The target is a bacterial YgiT-type zinc finger protein.

Target sequence: MLVDQLDEIVCDACSYPQARIRLMTRTYGRGEDLLVVENVPVISCPHCGTSYLTAETMRKLDYIKQERKALTVTRPVKVAAFS

Starting antibody Fv, with its heavy chain (HC) and light chain (LC) each numbered sequentially: VH: QVQLQQSGPRLVRPSQTLSLTCAISGDSRSISLSYISWIRQSPSRGLEWLGRTDPLPLFSNDYAVSVKSRITVNPDTSRNQFTLQLNSVTPEDTALYYCARSSAVVHPSVFYYWGQGTLVTVSS VL: QSALTQPASVSGSPGQSITISCTGTSSDIGGYNEVSWYQQHPDKAPKVLLYDVSKRPSGVSSRFSGSKSGNTASLTISGLQAEDQADYHCSSYASSNTFVFGGGTKLTVL

Computed backbone of the complex, before any changes:
């Protein structure tokens, strides 16, 4: 999901000056250890197609993973498997 | 087209609490990715960063050491407003107060948008 | 936390180049590349000119350039023009997750 941007974002890979922020869900781990982090701001470049996280976003994600007992809520999710 | 609109009193008596409000306009998702800082300016000290609000409520705010014991920055995300409170003011707190916005994602150390400034005088 | 040191004033004639220094410590300018410069005209809020030492936001003239060596950052204005007459402030994101500013430099265009 694209965000209306307040700032010019220069792509780290190709220097295109109009990279965008997309809010994305990222998952870590599997099974009973699955962690879902919603609304992660991901830099997305329409010129070269790369996507990446900024250092600030990576630091906050690392903190959430370290403190997941304190920072997360549990909710049921539907799981399907091809096999 | 972010606009930062400041409000608050222009005269505060010594020992009282200085309270200023910064209203930010724009798309709600873009605002939720914004750090709001308070910066003041005086002839004797120039620009002085006071503190900032993290847009994620689970993360603590950052405050300058010089004011850490007296300062609170409070977000009101339902109204896109951010409040500075500075307790126990003295005449040395007389300054032009700005709020400023930086990105919480890209270059968070850069103050791209500034409010219009509020001149606050602390005197009896 | 120590303020960054800037000269109180500098001057130059139209067409000349001038350089404004900003000196800190290894805890700010010397240790990190998050160094910014702001231009402030009278009765106006500061406006960012440079970030990350030398990068220009869109719309900022290429006459403004920046560099850093050791604990000192520098702003250079080439082709000096009358509208460059303003106050200039440096800032650094310091090691304690705080921001420090220089004392400011008044540029006079003669």
């Amino acid at each position: 999901m694209l965000v209306d941007q307040l700032d010019e974002i220069v792509c780290d890979a190709c220097s295109y000056p109009q990279a965008r922020i997309r809010l994305m869900t990222r998952t870590y781990g599997r099974g009973e250890d699955l962690l879902v982090v919603e609304n992660v701001p991901v830099i997305s470049c329409p010129h070269c197609g790369t996507s990446y996280l900024t250092a600030e976003t990576m630091r906050k994600l690392d903190y959430i993973k370290q403190e997941r007992k304190a920072l997360t809520v549990t909710r049921p999710v539907k799981v399907a498997a091809f096999s | 087209q972010v606009q930062l609109q400041q409000s608050g009193p222009r005269l505060v008596r010594p020992s009282q609490t200085l309270s200023l409000t910064c209203a930010i306009s724009g798309d709600s998702r873009s605002i939720s990715l914004s750090y709001i800082s308070w910066i003041r300016q005086s002839p004797s000290r120039g620009l002085e960063w006071l503190g900032r609000t993290d847009p994620l409520p689970l993360f603590s705010n950052d405050y300058a050491v010089s004011v850490k014991s007296r300062i609170t920055v409070n977000p009101d995300t339902s109204r896109n407003q951010f409040t500075l409170q500075l307790n126990s003011v003295t005449p040395e707190d007389t300054a032009l107060y700005y709020c400023a916005r930086s990105s919480a994602v890209v270059h968070p150390s850069v103050f791209y948008y500034w409010g219009q400034g509020t001149l606050v005088t602390v005197s009896s | 936390q120590s303020a960054l040191t800037q000269p109180a004033s500098v001057s130059g004639s139209p067409g000349q180049s001038i350089t404004i220094s900003c000196t800190g410590t290894s805890s700010d300018i010397g240790g990190y590349n998050e160094v910014s410069w702001y231009q402030q005209h009278p009765d106006k809020a500061p406006k960012v000119l440079l970030y990350d030492v030398s990068k220009r936001p869109s719309g900022v003239s290429s006459r403004f350039s920046g560099s850093k060596s050791g604990n000192t950052a520098s702003l250079t204005i080439s082709g000096l023009q009358a509208e460059d007459q303003a106050d200039y402030h440096c800032s650094s994101y310091a090691s304690s997750n705080t921001f420090v500013f220089g004392g400011g430099t008044k540029l006079t265009v003669l």

All structures and outcomes here are computed predictions rather than measurements, and real binding may differ.

The first variant is HC S30I/Y35F/F59R. In the starting design, HC S30 hydrogen bonds to the backbone of target D4 and touches L6, HC Y35 hydrogen bonds to target E56 and K60, and HC F59 rests against target K60 and Y63. Basically, these edits push predicted binding far downward. The model finds no reliable placement for the antibody. Lost hydroxyl groups and a positive charge beside target K60 are plausible causes, but their effects cannot be separated.

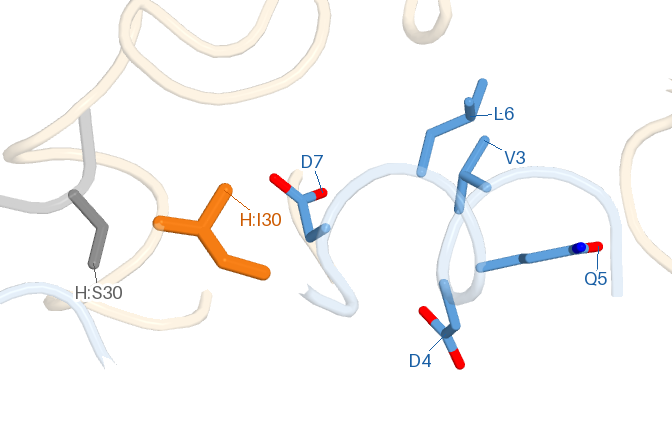
HC S30I beside target residues V3 to D7, with the old side chain in gray, the new one in orange and the target's residues in blue. Each close-up shows one of several predicted models, with close polar atoms joined by dashes; the text counts only contacts that most of the models share.

HC F59M/R101D replaces the same aromatic ring, along with an arginine that lies against target L6 and forms a salt bridge with D7. The complex bearing these edits is predicted to be much looser than with the parent sequence. Its geometry is uncertain, although an aspartate facing target D7 could turn attraction into repulsion.

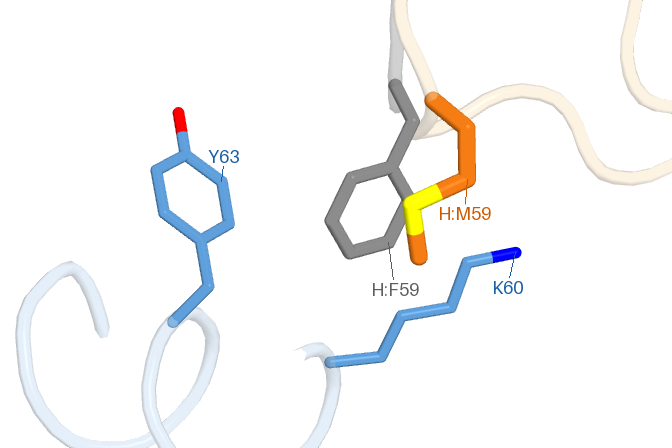
HC F59M near target K60 and Y63, with the variant laid onto the earlier design's pose.

HC R29L changes a CDR-H1 residue that touches target M1. Binding-wise, the variant is predicted to be about unchanged, and the edit is not kept. The leucine meets target L23, while the pose shifts and HC S30 loses its hold on target D4 and L6. The gains and losses may roughly cancel.

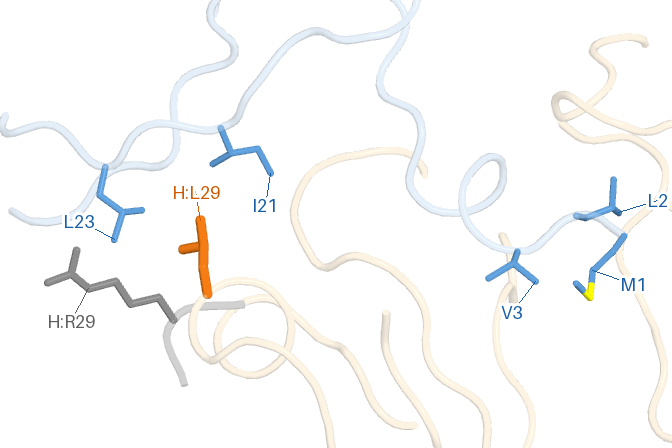
HC R29L with target M1, L2, V3, I21 and L23.

HC D54E lengthens the CDR-H2 side chain that forms a salt bridge with target K60. Modelled binding with this edit worsens sharply, and no dependable pose emerges. Since the charge is preserved, the likely difficulty is fitting an extra methylene group while keeping the carboxylate aligned with the lysine.

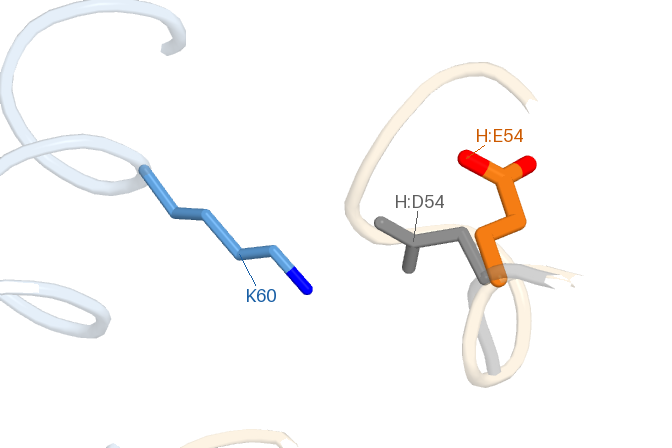
HC D54E and target K60, with the variant superimposed on the earlier design's pose.

HC V105R alters a CDR-H3 valine that nestles against target I21 and P41 and makes a backbone hydrogen bond to T54. Relative to the parent sequence, the variant is expected to bind far worse. The arginine cannot be placed with confidence, but a long, charged side chain is probably a poor match for this nonpolar patch.

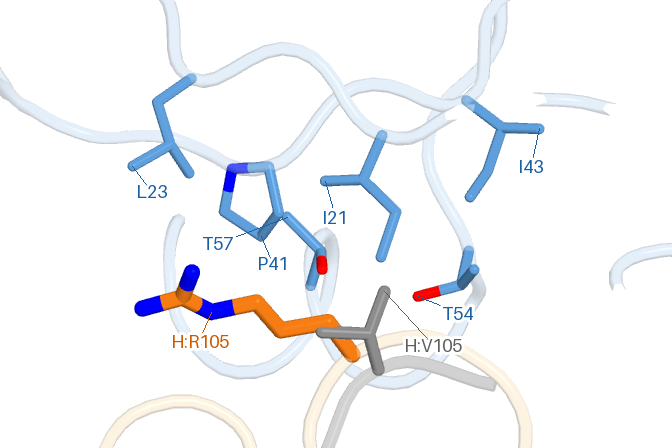
HC V105R among target I21, L23, P41, I43, T54 and T57.

HC D27Y/V105G/Y113A changes that valine, an aspartate close to the like-charged target D4, and a tyrosine that touches target L6 and hydrogen bonds to its backbone. With these edits, binding drops steeply, per the model. No clear arrangement is predicted. Glycine and alanine both remove packing surface, which may outweigh any relief of repulsion near target D4.

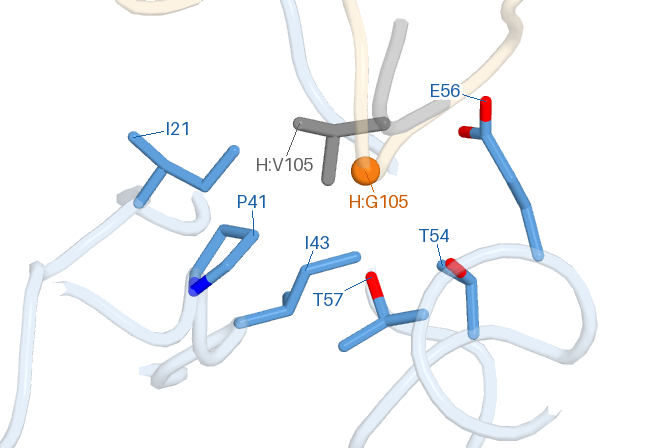
HC V105G with target I21, P41, I43, T54, E56 and T57.

HC R101F puts an aromatic ring in place of the arginine that contacts target L6 and pairs with D7. In essence, the edit pushes computed binding a long way down, leaving the pose unresolved. Phenylalanine could in principle still pack against a leucine, so the result suggests that the arginine's charge matters.

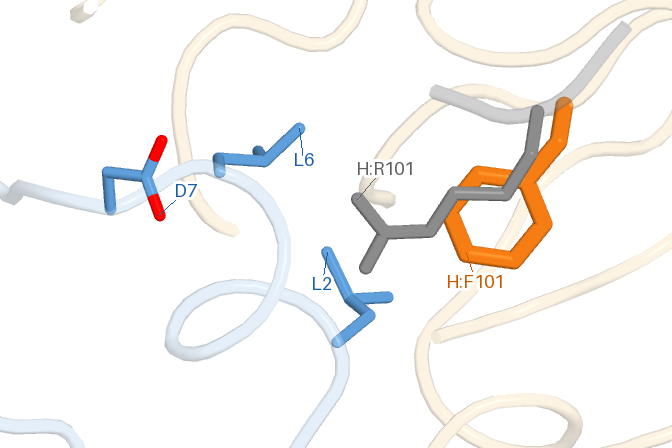
HC R101F near target L2, L6 and D7.

HC D54S exchanges the carboxylate paired with target K60 for a small, neutral hydroxyl. The resulting complex is predicted to be far looser than with the parent sequence, and its structure is in doubt. Taken with HC D54E, this suggests that the position needs both the charge and the length of aspartate.

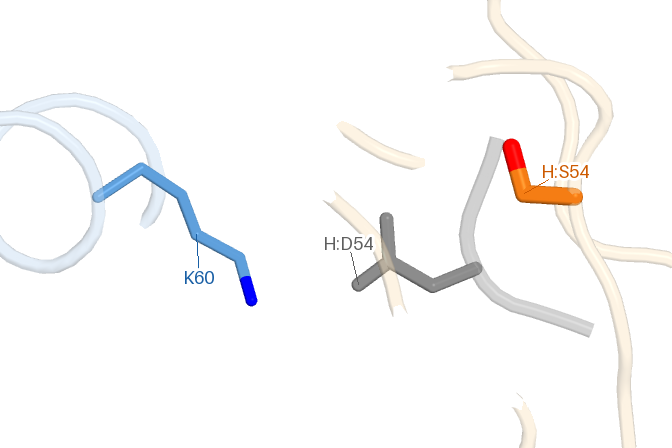
HC D54S beside target K60.

HC S60P edits a CDR-H2 serine that has no consistent contact with the target. In terms of predicted binding, the variant is improved, and it becomes the parent sequence. The proline lies against target Y63. Proline rings pack well on aromatic faces, and the restricted backbone may also steady the neighbouring HC F59.

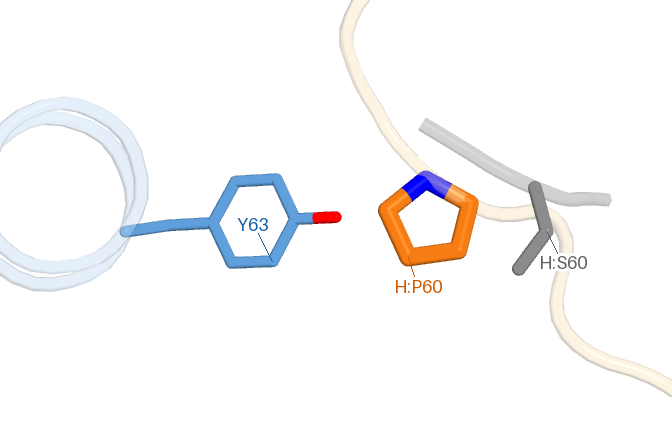
HC S60P beside target Y63.

HC F59V/P60S/V105L removes that proline from target Y63, shrinks the phenylalanine now touching target K60, Y63 and I64, and enlarges the valine on target I21 and P41. Predicted binding with these edits worsens greatly. The model settles on no trustworthy pose. Both hydrophobic patches may fit less well, though no single edit can be blamed.

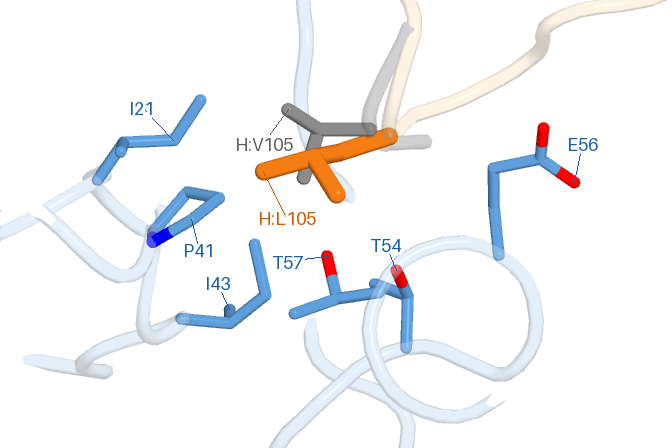
HC V105L near target I21, P41, I43 and T54, with the variant laid onto the earlier design's pose.

The next variant is HC R29L/S32L/L58K. In the parent sequence, HC R29 now touches target L23, HC S32 has no regular partner on the target, and HC L58 meets target L71. Relative to that parent, the variant is expected to bind better, and all three edits carry forward. HC L29 contacts target M1 and L23, while HC L32 still makes no lasting contact. HC K58 stays against target L71 and hydrogen bonds to the backbone of A70, and HC Y35 gains a hydrogen bond to target R59. Either nonpolar packing or the new hydrogen bonds could contribute, although HC R29L alone made little difference in the starting design.

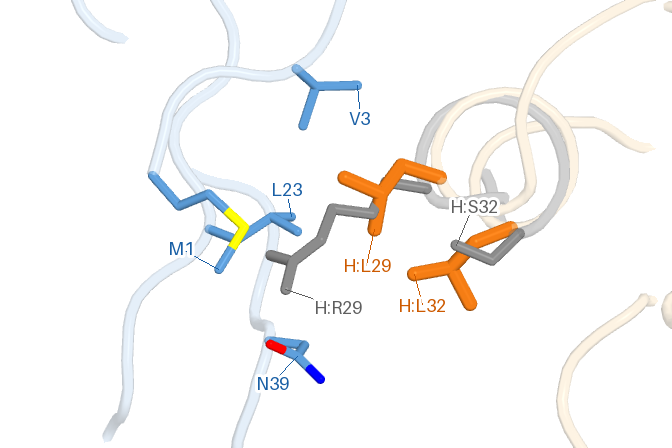
HC R29L/S32L with target M1, V3, L23 and N39.

LC E34D shortens an acidic CDR-L1 residue that makes no stable target contact. With this edit, binding holds about steady, per the model, and the parent sequence stays as it is. The aspartate does not engage the target either, which probably explains the lack of effect.

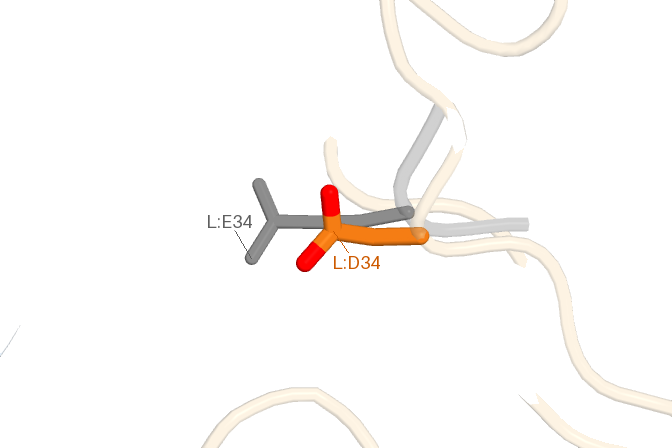
LC E34D, with no target residue close enough to be drawn.

HC Y35Q comes paired with LC N97Q. The tyrosine hydrogen bonds to target E56, R59 and K60 and packs against E56 and K60, whereas the asparagine only grazes target R59. Basically, the pair pushes predicted binding steeply downward. LC Q97 remains at the fringe of target R59, but HC Q35 keeps only a faint contact with target K60. Elsewhere, HC L56 reaches target I64, while HC F59 loses target I64 and L71, and HC L33 loses target V3. The missing tyrosine is the likelier cause, since a flexible amide cannot reproduce a hydroxyl held on a rigid ring, but the edit is not tested alone.

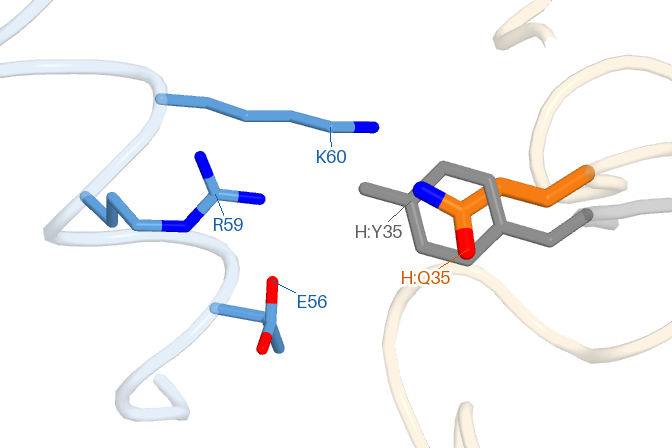
HC Y35Q with target E56, R59 and K60.

HC K58L with LC Y93R removes the lysine that contacts target A70 and L71, and replaces a CDR-L3 tyrosine that has no persistent target contact. The complex bearing these edits is predicted to be tighter than with the parent sequence, and the variant becomes the new parent. The restored HC L58 sits against target I64, and both LC R93 and the unedited HC R52 form salt bridges with target E56. These gains appear to outweigh the closeness of LC R93 to the like-charged target R59 and the loss of the hydrogen bond between R59 and HC Y35. Charge pairing is a plausible explanation, though neither edit is isolated.

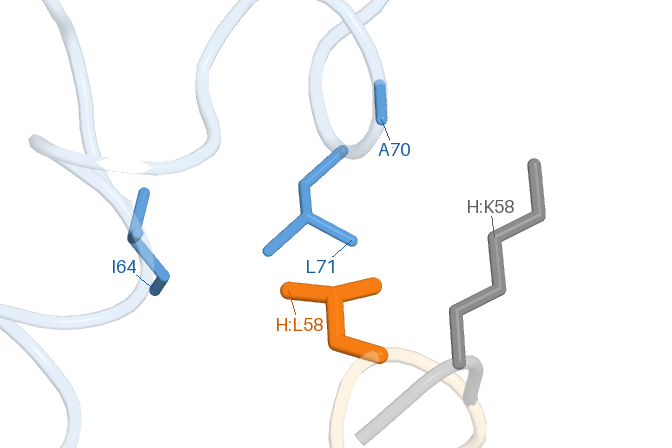
HC K58L near target I64, A70 and L71.

HC F59L/P60N replaces the phenylalanine on target K60, Y63 and I64 and the proline on Y63. Binding-wise, the variant is predicted to be impaired, and it is set aside. HC N60 hydrogen bonds to target Y63, but HC L59 merely brushes that ring. More distant hydrogen bonds also disappear, from HC S30 to target D4 and from LC S58 to target E8. The new polar contact seems a poor trade for ring packing.

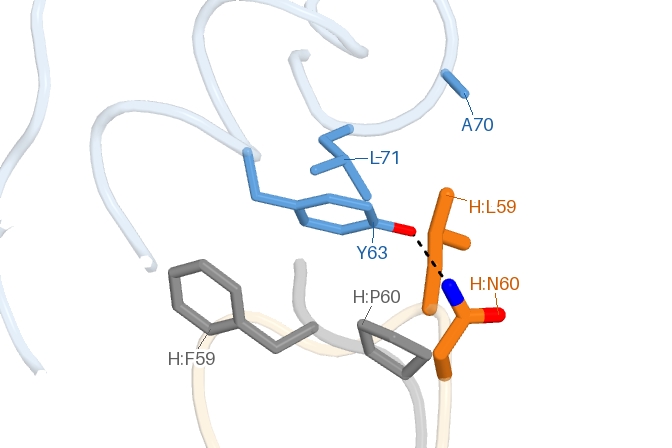
HC F59L/P60N near target Y63, A70 and L71, with the old binder laid onto the new pose.

HC F59Y/V106I adds a hydroxyl to the same phenylalanine and enlarges a CDR-H3 valine that touches target I9. Computed binding with these edits worsens, so the parent sequence stands. HC Y59 keeps target K60 and Y63 but trades I64 for L71, and HC I106 extends across target I9, I21 and I43. The pose shifts, parting HC V2 from target L6 and breaking the hydrogen bond from HC S30 to target D4. The added bulk may gain local contacts at the expense of the overall fit.

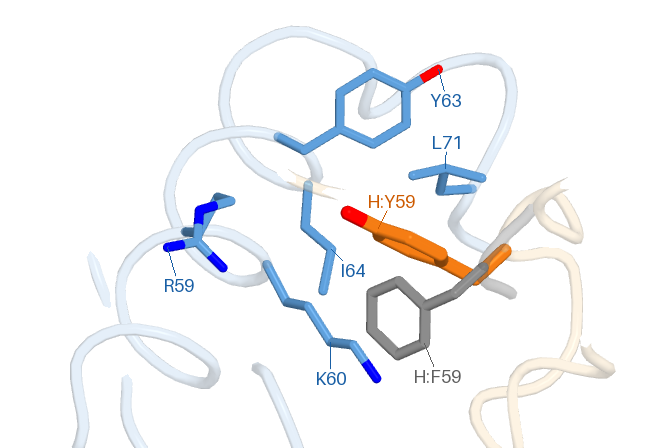
HC F59Y among target R59, K60, Y63, I64 and L71.

HC F59G/A104F removes the ring that lies on target K60, Y63 and I64, and adds one in place of an alanine that scarcely reaches target E56 and K60. Relative to the parent sequence, the variant is expected to bind far worse. HC F104 contacts target P41, E56, T57 and K60, while HC G59 hardly meets Y63. In the shifted pose, HC D62 gains a salt bridge with target R59, but the same HC V2 and S30 contacts are lost again. The new ring apparently cannot make up for the old one, and may itself displace the antibody.

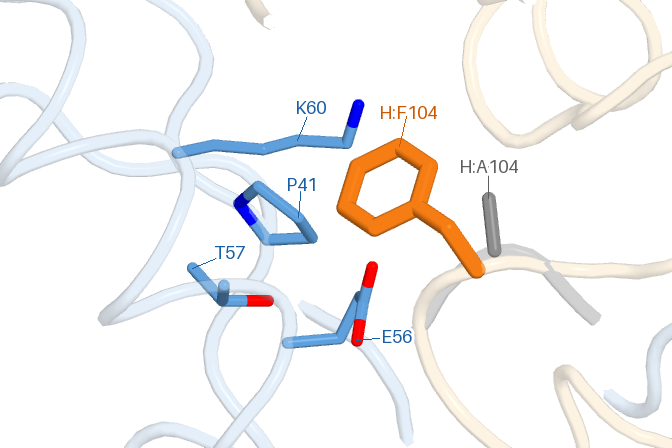
HC A104F with target P41, E56, T57 and K60.

The best design overall carries HC R29L/S32L/S60P and LC Y93R. It is predicted to bind far better than the starting design, and its interface is modelled with confidence.

Final sequence: VH: QVQLQQSGPRLVRPSQTLSLTCAISGDSLSILLSYISWIRQSPSRGLEWLGRTDPLPLFPNDYAVSVKSRITVNPDTSRNQFTLQLNSVTPEDTALYYCARSSAVVHPSVFYYWGQGTLVTVSS VL: QSALTQPASVSGSPGQSITISCTGTSSDIGGYNEVSWYQQHPDKAPKVLLYDVSKRPSGVSSRFSGSKSGNTASLTISGLQAEDQADYHCSSRASSNTFVFGGGTKLTVL

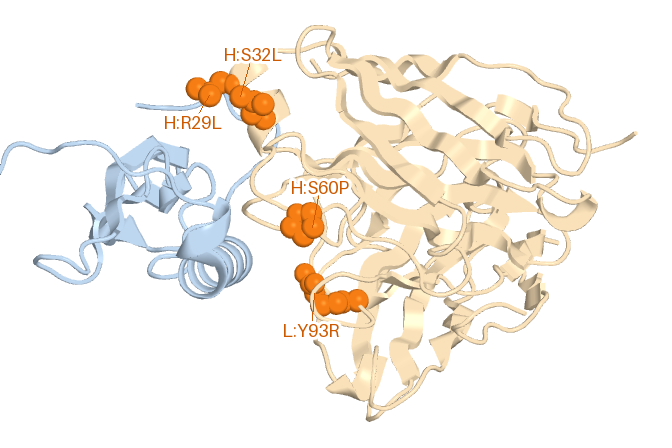
The whole final complex, with the target in pale blue, the binder in pale orange and the side chains that differ from the start as orange spheres.

The predictions favor a binder that matches both the charged and the nonpolar parts of the target helix running from E56 to I64. Target K60 is best served by a short acidic side chain, HC D54, and target E56 by arginines at HC 52 and LC 93, with the ring and hydroxyl of HC Y35 spanning both target residues. Farther along, the surface of target Y63 and I64 suits the nonpolar run of HC L58, F59 and P60. Every variant that replaces HC F59 is predicted to bind worse, although each also carries other edits.

Away from the helix, the predictions favor compact valines at HC 105, against target I21 and P41, and at HC 106, against target I9. The target's N-terminal stretch calls for a positive HC R101 opposite D7, supported by hydrogen bonds from HC S30 and Y113 to the target backbone. Leucine at HC 29 fits beside target V3 and L23, though its individual benefit is unproven. The changes to avoid are altering the length or charge of HC D54, removing the charge of HC R101, placing a long charged residue at HC 105 and, less certainly, giving up the rings at HC 35 and 59. Added bulk in CDR-H3 also deserves caution, because new local contacts can come with a shifted pose and losses elsewhere.